Engineer: The target is a bacterial putative restriction endonuclease domain-containing protein.

Target sequence: MALRPPRGVRRLRRSHPAGRAGIEHPRLTSSSLTGLKAERPVLHRWTRHEYARLIDESFLDEDEPVELLDGLLLMKEPQTSPHRTAVLLVEKAVERAFGEGWFVQTQSPITLGDRSEPEPDVCVVRGSPRDYVDAHPTRPALVVEVAQSGLRLARGRKAAAYARARTADYWIVNLVDRVLEVHREPARPGPARRHWGYAAIEMLDADAMITPLAAPSAAIRVAELLP

Starting binder sequence: MSAKELKGEVKVAFLRLLEALANEDSSDEELERELARYLEAAFKYAEKVGVDLERVERGIREIEEELDEVREITEAILNYVLAVVVFPEKFKR

Analyst: Every structure and binding effect we discuss is computed rather than measured.

Engineer: What do the binder edits leucine 18 to tyrosine and glutamate 65 to glycine do to affinity?

Analyst: They lower predicted affinity sharply, so the start remains our template, the best design so far. In helix 1, Leu18 rests against the target's Val66, Leu73, Leu74 and Met75, while Glu65 in helix 3 only grazes target Arg27. The variant has no reliable placement. Tyrosine may crowd that nonpolar patch, or glycine may weaken its helix.

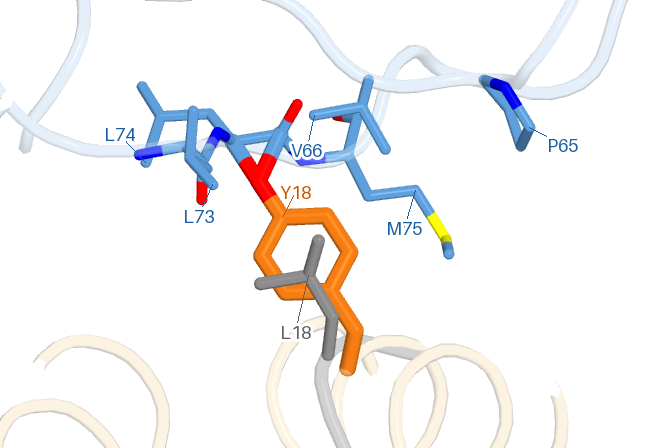
Leucine 18 to tyrosine, with the old side chain gray, the new one orange, and target residues including Val66, Leu73 and Met75 blue. In every panel, a dashed line is a polar contact in that particular model; the discussion ignores those that don't recur across predictions.

Engineer: How do aspartate 68 to glycine and asparagine 79 to leucine alter recognition of the target?

Analyst: Predicted recognition improves, and both edits enter the template. Asn79 in helix 4 hydrogen-bonds to target Trp46. Leu79 bonds to it through the backbone and also lies against target Trp46, Leu72 and Leu73, although the binder shifts and its Ala83 loses Trp46. Loop position 68 has no lasting contact either way. The added packing plausibly helps, but neither edit is tested alone.

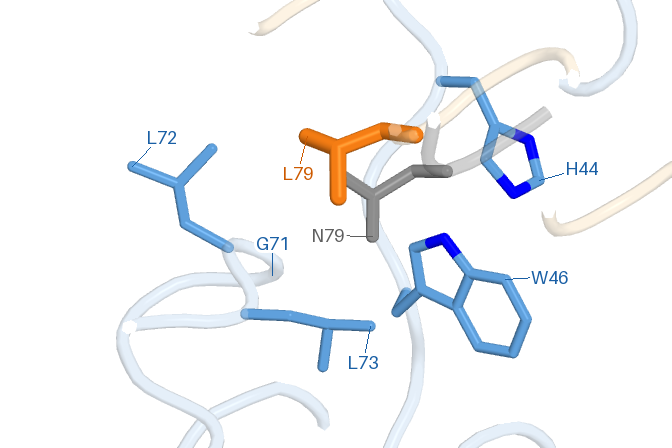
Asparagine 79 to leucine, with target Trp46, Leu72 and Leu73.

Engineer: Is lysine 11 to leucine an upgrade over the template?

Analyst: No, it's a large predicted downgrade. Lys11 in helix 1 lies against target Phe59 and forms salt bridges with target Asp61 and Glu64. With leucine, no convincing complex emerges, probably because those acidic residues lose their positive partner.

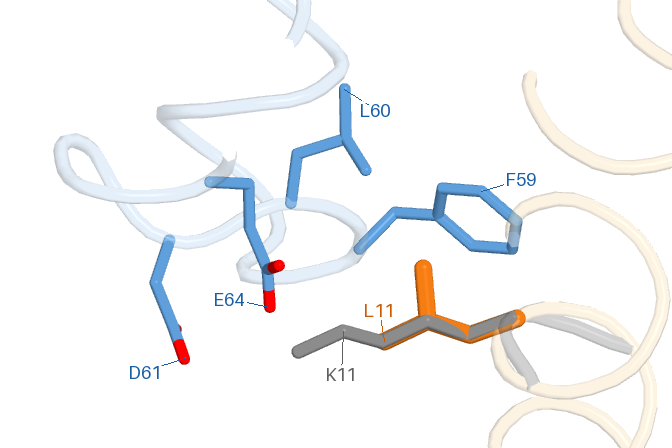
Lysine 11 to leucine, overlaid on the template's pose, with target Phe59, Asp61 and Glu64.

Engineer: Tell me what isoleucine 73 to tyrosine does to affinity.

Analyst: It leaves predicted affinity about unchanged, so isoleucine stays. Ile73 in helix 4 touches target Leu12, whereas tyrosine finds no regular partner and the binder shifts. That contact seems dispensable.

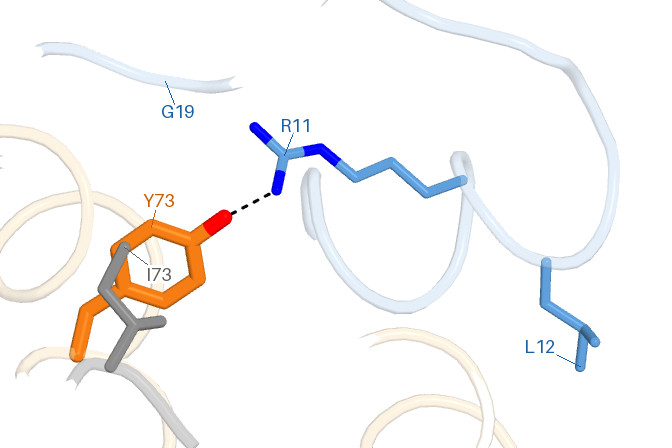
Isoleucine 73 to tyrosine, with target Arg11 and Leu12.

Engineer: How do glutamate 9 to asparagine and leucine 82 to alanine affect recognition?

Analyst: Modelled recognition worsens greatly, and neither is kept. Glu9 in helix 1 has no stable target contact, but Leu82 in helix 4 nestles against target Trp46, Leu54 and Phe59. The variant cannot be placed with confidence. Alanine may leave a hollow in that hydrophobic cluster, though the other edit could contribute.

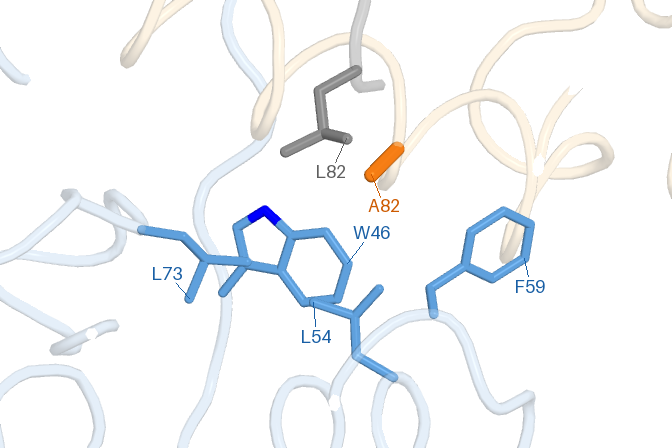
Leucine 82 to alanine, with target Trp46, Leu54 and Phe59.

Engineer: Is glutamate 66 to alanine an upgrade?

Analyst: No, it's a predicted sideways move, and the template stands. Glu66 in helix 3 pairs with target Arg40 and touches target Val42. Alanine keeps only Val42 in a shifted pose, suggesting that the salt bridge adds little.

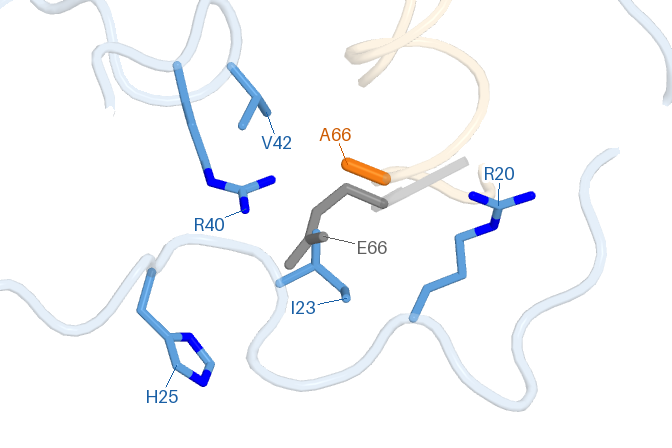
Glutamate 66 to alanine, with target Arg40 and Val42.

Engineer: What happens to affinity with alanine 36 to valine and glutamate 89 to aspartate?

Analyst: Computed affinity hardly moves, so neither carries forward. Ala36 in helix 2 brushes target Val9, and valine holds no contact as the binder shifts. Loop residue 89 has no consistent partner in either form. Both appear peripheral.

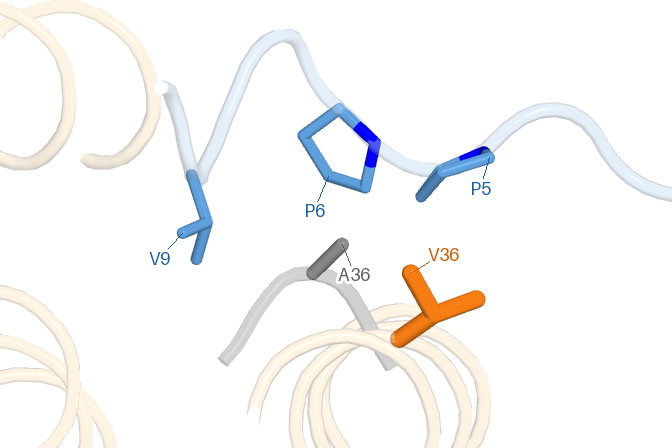
Alanine 36 to valine, with target Pro5, Pro6 and Val9.

Engineer: How does leucine 15 to arginine alter recognition?

Analyst: Predicted recognition becomes far worse, so leucine stays. Leu15 in helix 1 lightly touches target Leu60, Glu64, Val66 and Met75. Arginine forms a salt bridge with target Asp61, and the binder shifts. Despite some new contacts elsewhere, binder Lys11 loses both salt bridges and binder Val10 leaves target Phe59. Arginine may be competing with Lys11 for the acidic loop.

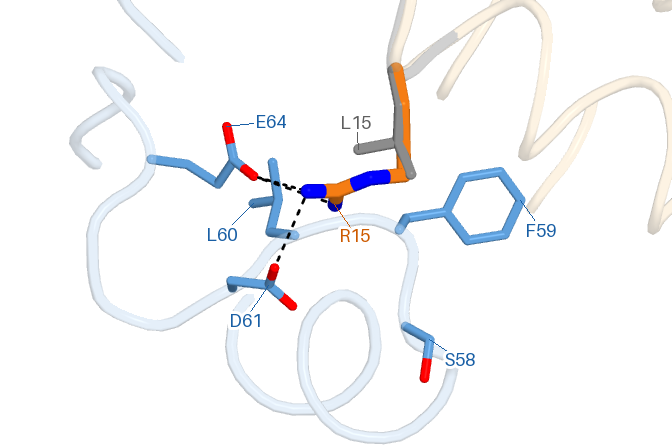
Leucine 15 to arginine, with the old binder overlaid on the new pose beside target Phe59, Asp61 and Glu64.

Engineer: Is phenylalanine 91 to tyrosine an upgrade?

Analyst: Yes, it's a predicted upgrade, and Tyr91 joins the template. The edit adds a hydroxyl in a loop, but neither residue consistently meets the target, so the contacts don't explain the gain.

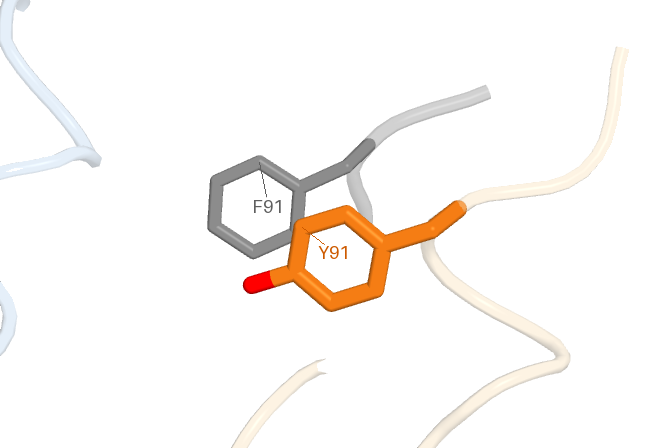
Phenylalanine 91 to tyrosine, with no target residue close enough to draw.

Engineer: Tell me what isoleucine 63 to lysine and tyrosine 80 to tryptophan do to affinity.

Analyst: They raise predicted affinity, and both carry forward. Ile63 in helix 3 and Tyr80 in helix 4 each rest on target Val42. Lys63 only skims it, while Trp80 lies against target His44. As the binder shifts, its Ala83 regains target Trp46 and its Glu66 loses the bridge to target Arg40. The broader ring may seat helix 4 better, but this variant cannot separate the edits.

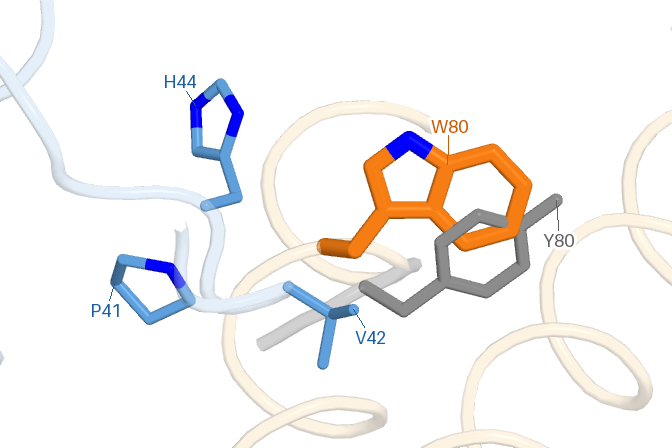
Tyrosine 80 to tryptophan, with target Pro41, Val42 and His44.

Engineer: How does leucine 79 to glutamine change recognition?

Analyst: Modelled recognition is about the same, so the template keeps leucine. Leu79 contacts target Leu43, Trp46, Leu72 and Leu73. Glutamine still touches the last two, and hydrogen-bonds to Trp46 and the backbone of Leu73. The pose shifts, and binder Phe14 loses target Phe59. Both residues reach a strand that asparagine misses, so that reach may matter more than being nonpolar.

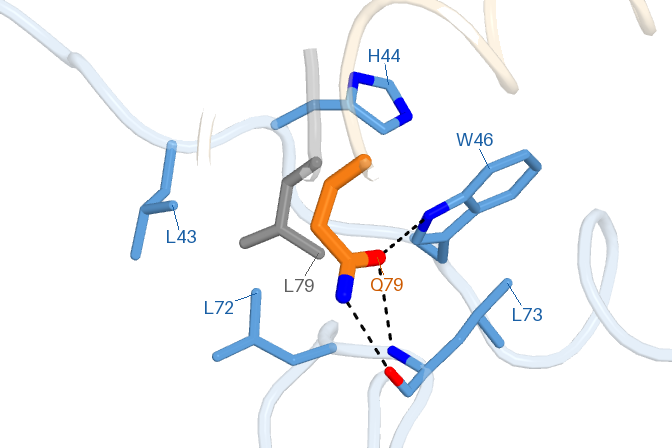
Leucine 79 to glutamine, with target Leu43, Trp46, Leu72 and Leu73.

Engineer: Is lysine 11 to leucine with alanine 83 to glutamate an upgrade?

Analyst: No, it's a steep predicted downgrade, and both are dropped. Lys11 bridges to target Asp61 and Glu64, and Ala83 in helix 4 fits against target His44 and Trp46. The variant has no dependable pose. Glutamate might crowd those rings, but the lysine edit alone is very damaging on an earlier template, so glutamate's share is unknown.

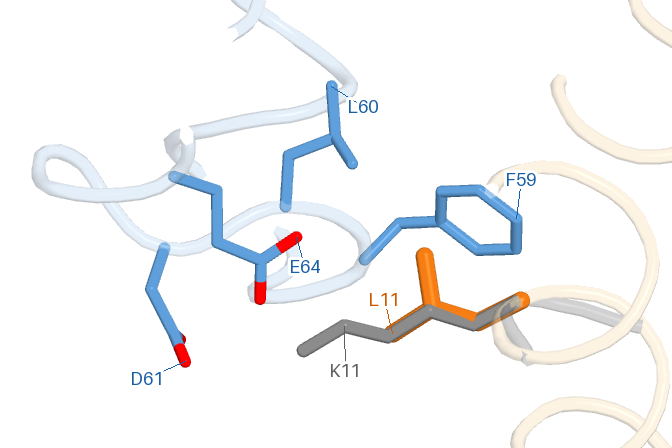
Lysine 11 to leucine, overlaid on the template's pose, with target Phe59, Asp61 and Glu64.

Engineer: What does tryptophan 80 to phenylalanine do to affinity?

Analyst: It lowers expected affinity, so tryptophan stays. Trp80 sits against target His44, which phenylalanine scarcely reaches. The binder shifts and its Ala83 loses target Trp46. This single edit supports a role for the larger ring.

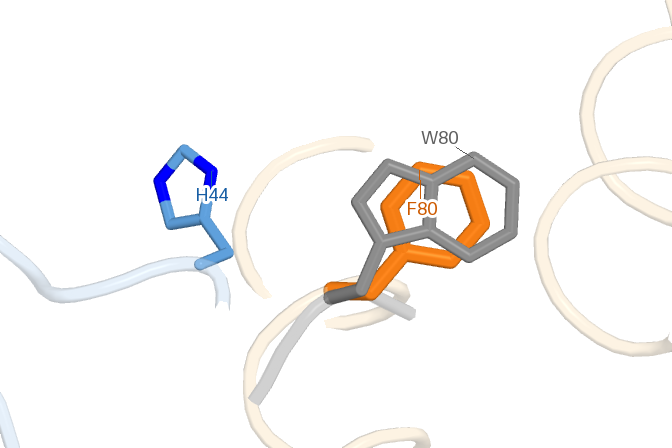
Tryptophan 80 to phenylalanine, with target His44.

Engineer: How does phenylalanine 87 to asparagine alter recognition?

Analyst: Predicted recognition worsens, and the template stands. From its loop, Phe87 covers target Trp46, Glu50 and Arg53. Asparagine offers only a hydrogen bond to Arg53 in a shifted pose, apparently too little to replace the ring's packing.

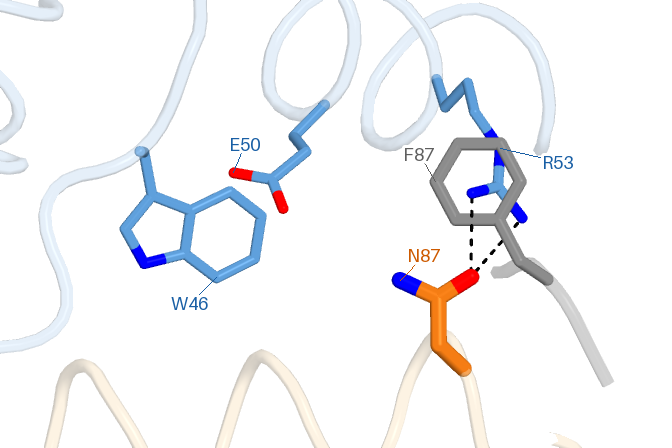
Phenylalanine 87 to asparagine, with target Trp46, Glu50 and Arg53.

Engineer: Is phenylalanine 14 to aspartate with valine 70 to isoleucine an upgrade?

Analyst: No, it's a major predicted downgrade, and neither is kept. Phe14 in helix 1 lies against target Phe59, Leu60 and Leu73. Aspartate holds no contact, and the binder adopts a different pose. Position 70 in helix 4, previously without a partner, now grazes target Arg53. Placing a charge against a hydrophobic patch is the likelier cause, though it isn't isolated.

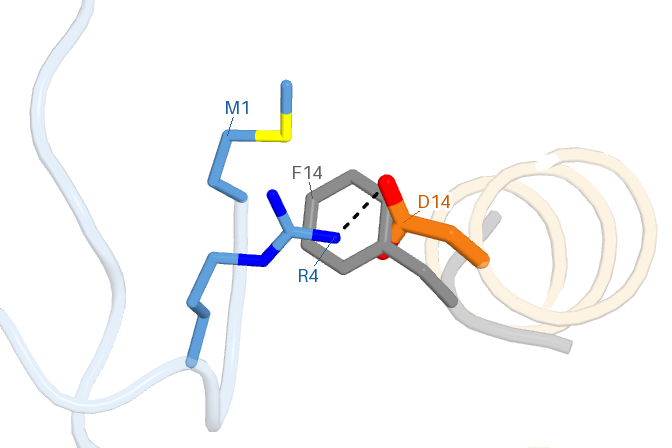
Phenylalanine 14 to aspartate, with the old binder overlaid on the new pose beside target Met1 and Arg4.

Engineer: Tell me what alanine 36 to leucine does to affinity.

Analyst: It leaves computed affinity essentially unchanged, so alanine stays. Ala36 has no lasting contact in this template, and leucine just brushes target Pro6 as the pose shifts. Extra bulk here seems to offer little.

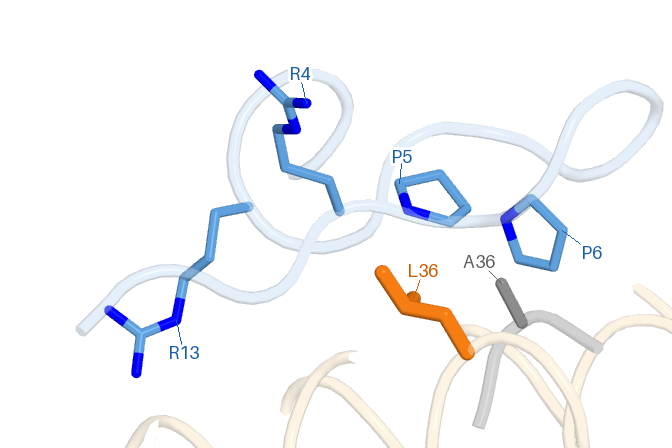
Alanine 36 to leucine, with target Arg4, Pro5, Pro6 and Arg13.

Engineer: Which design is best overall?

Analyst: The one combining isoleucine 63 to lysine, aspartate 68 to glycine, asparagine 79 to leucine, tyrosine 80 to tryptophan and phenylalanine 91 to tyrosine. Its predicted binding is far better than the start's, and its interface is modelled with confidence.

Its sequence is: MSAKELKGEVKVAFLRLLEALANEDSSDEELERELARYLEAAFKYAEKVGVDLERVERGIREKEEELGEVREITEAILLWVLAVVVFPEKYKR

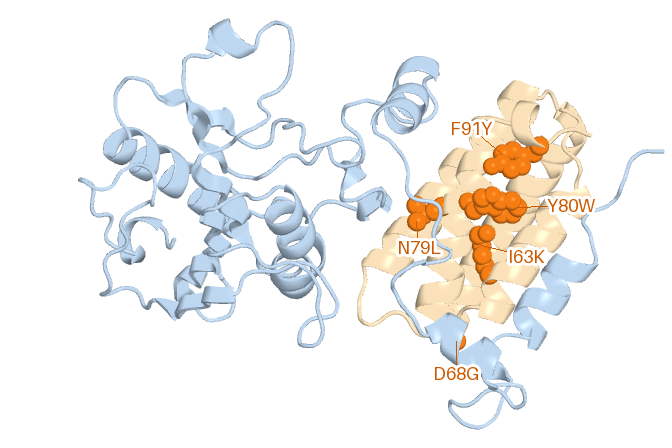
The whole final complex, with the target pale blue, the binder pale orange and the side chains that differ from the start as orange spheres.

Engineer: What does this target want from a binder?

Analyst: The predictions favor a largely hydrophobic face built from helices 1 and 4. On helix 1, binder Val10, Phe14 and Leu18 cover the target patch around Phe59, Leu73 and Met75, while a positive Lys11 pairs with target Asp61 and Glu64.

Around target His44 and Trp46, they favor leucine or glutamine at binder position 79, a broad tryptophan ring at 80 and an aromatic ring at 87. The best design also keeps nonpolar Leu82, Ala83 and Val86 there, and Tyr91 is favored for reasons the contacts don't show.

They disfavor removing the charge at binder position 11, adding arginine nearby at 15, or shrinking the side chains at 80 and 87. Paired edits also suggest avoiding aspartate at 14, tyrosine at 18 and alanine at 82.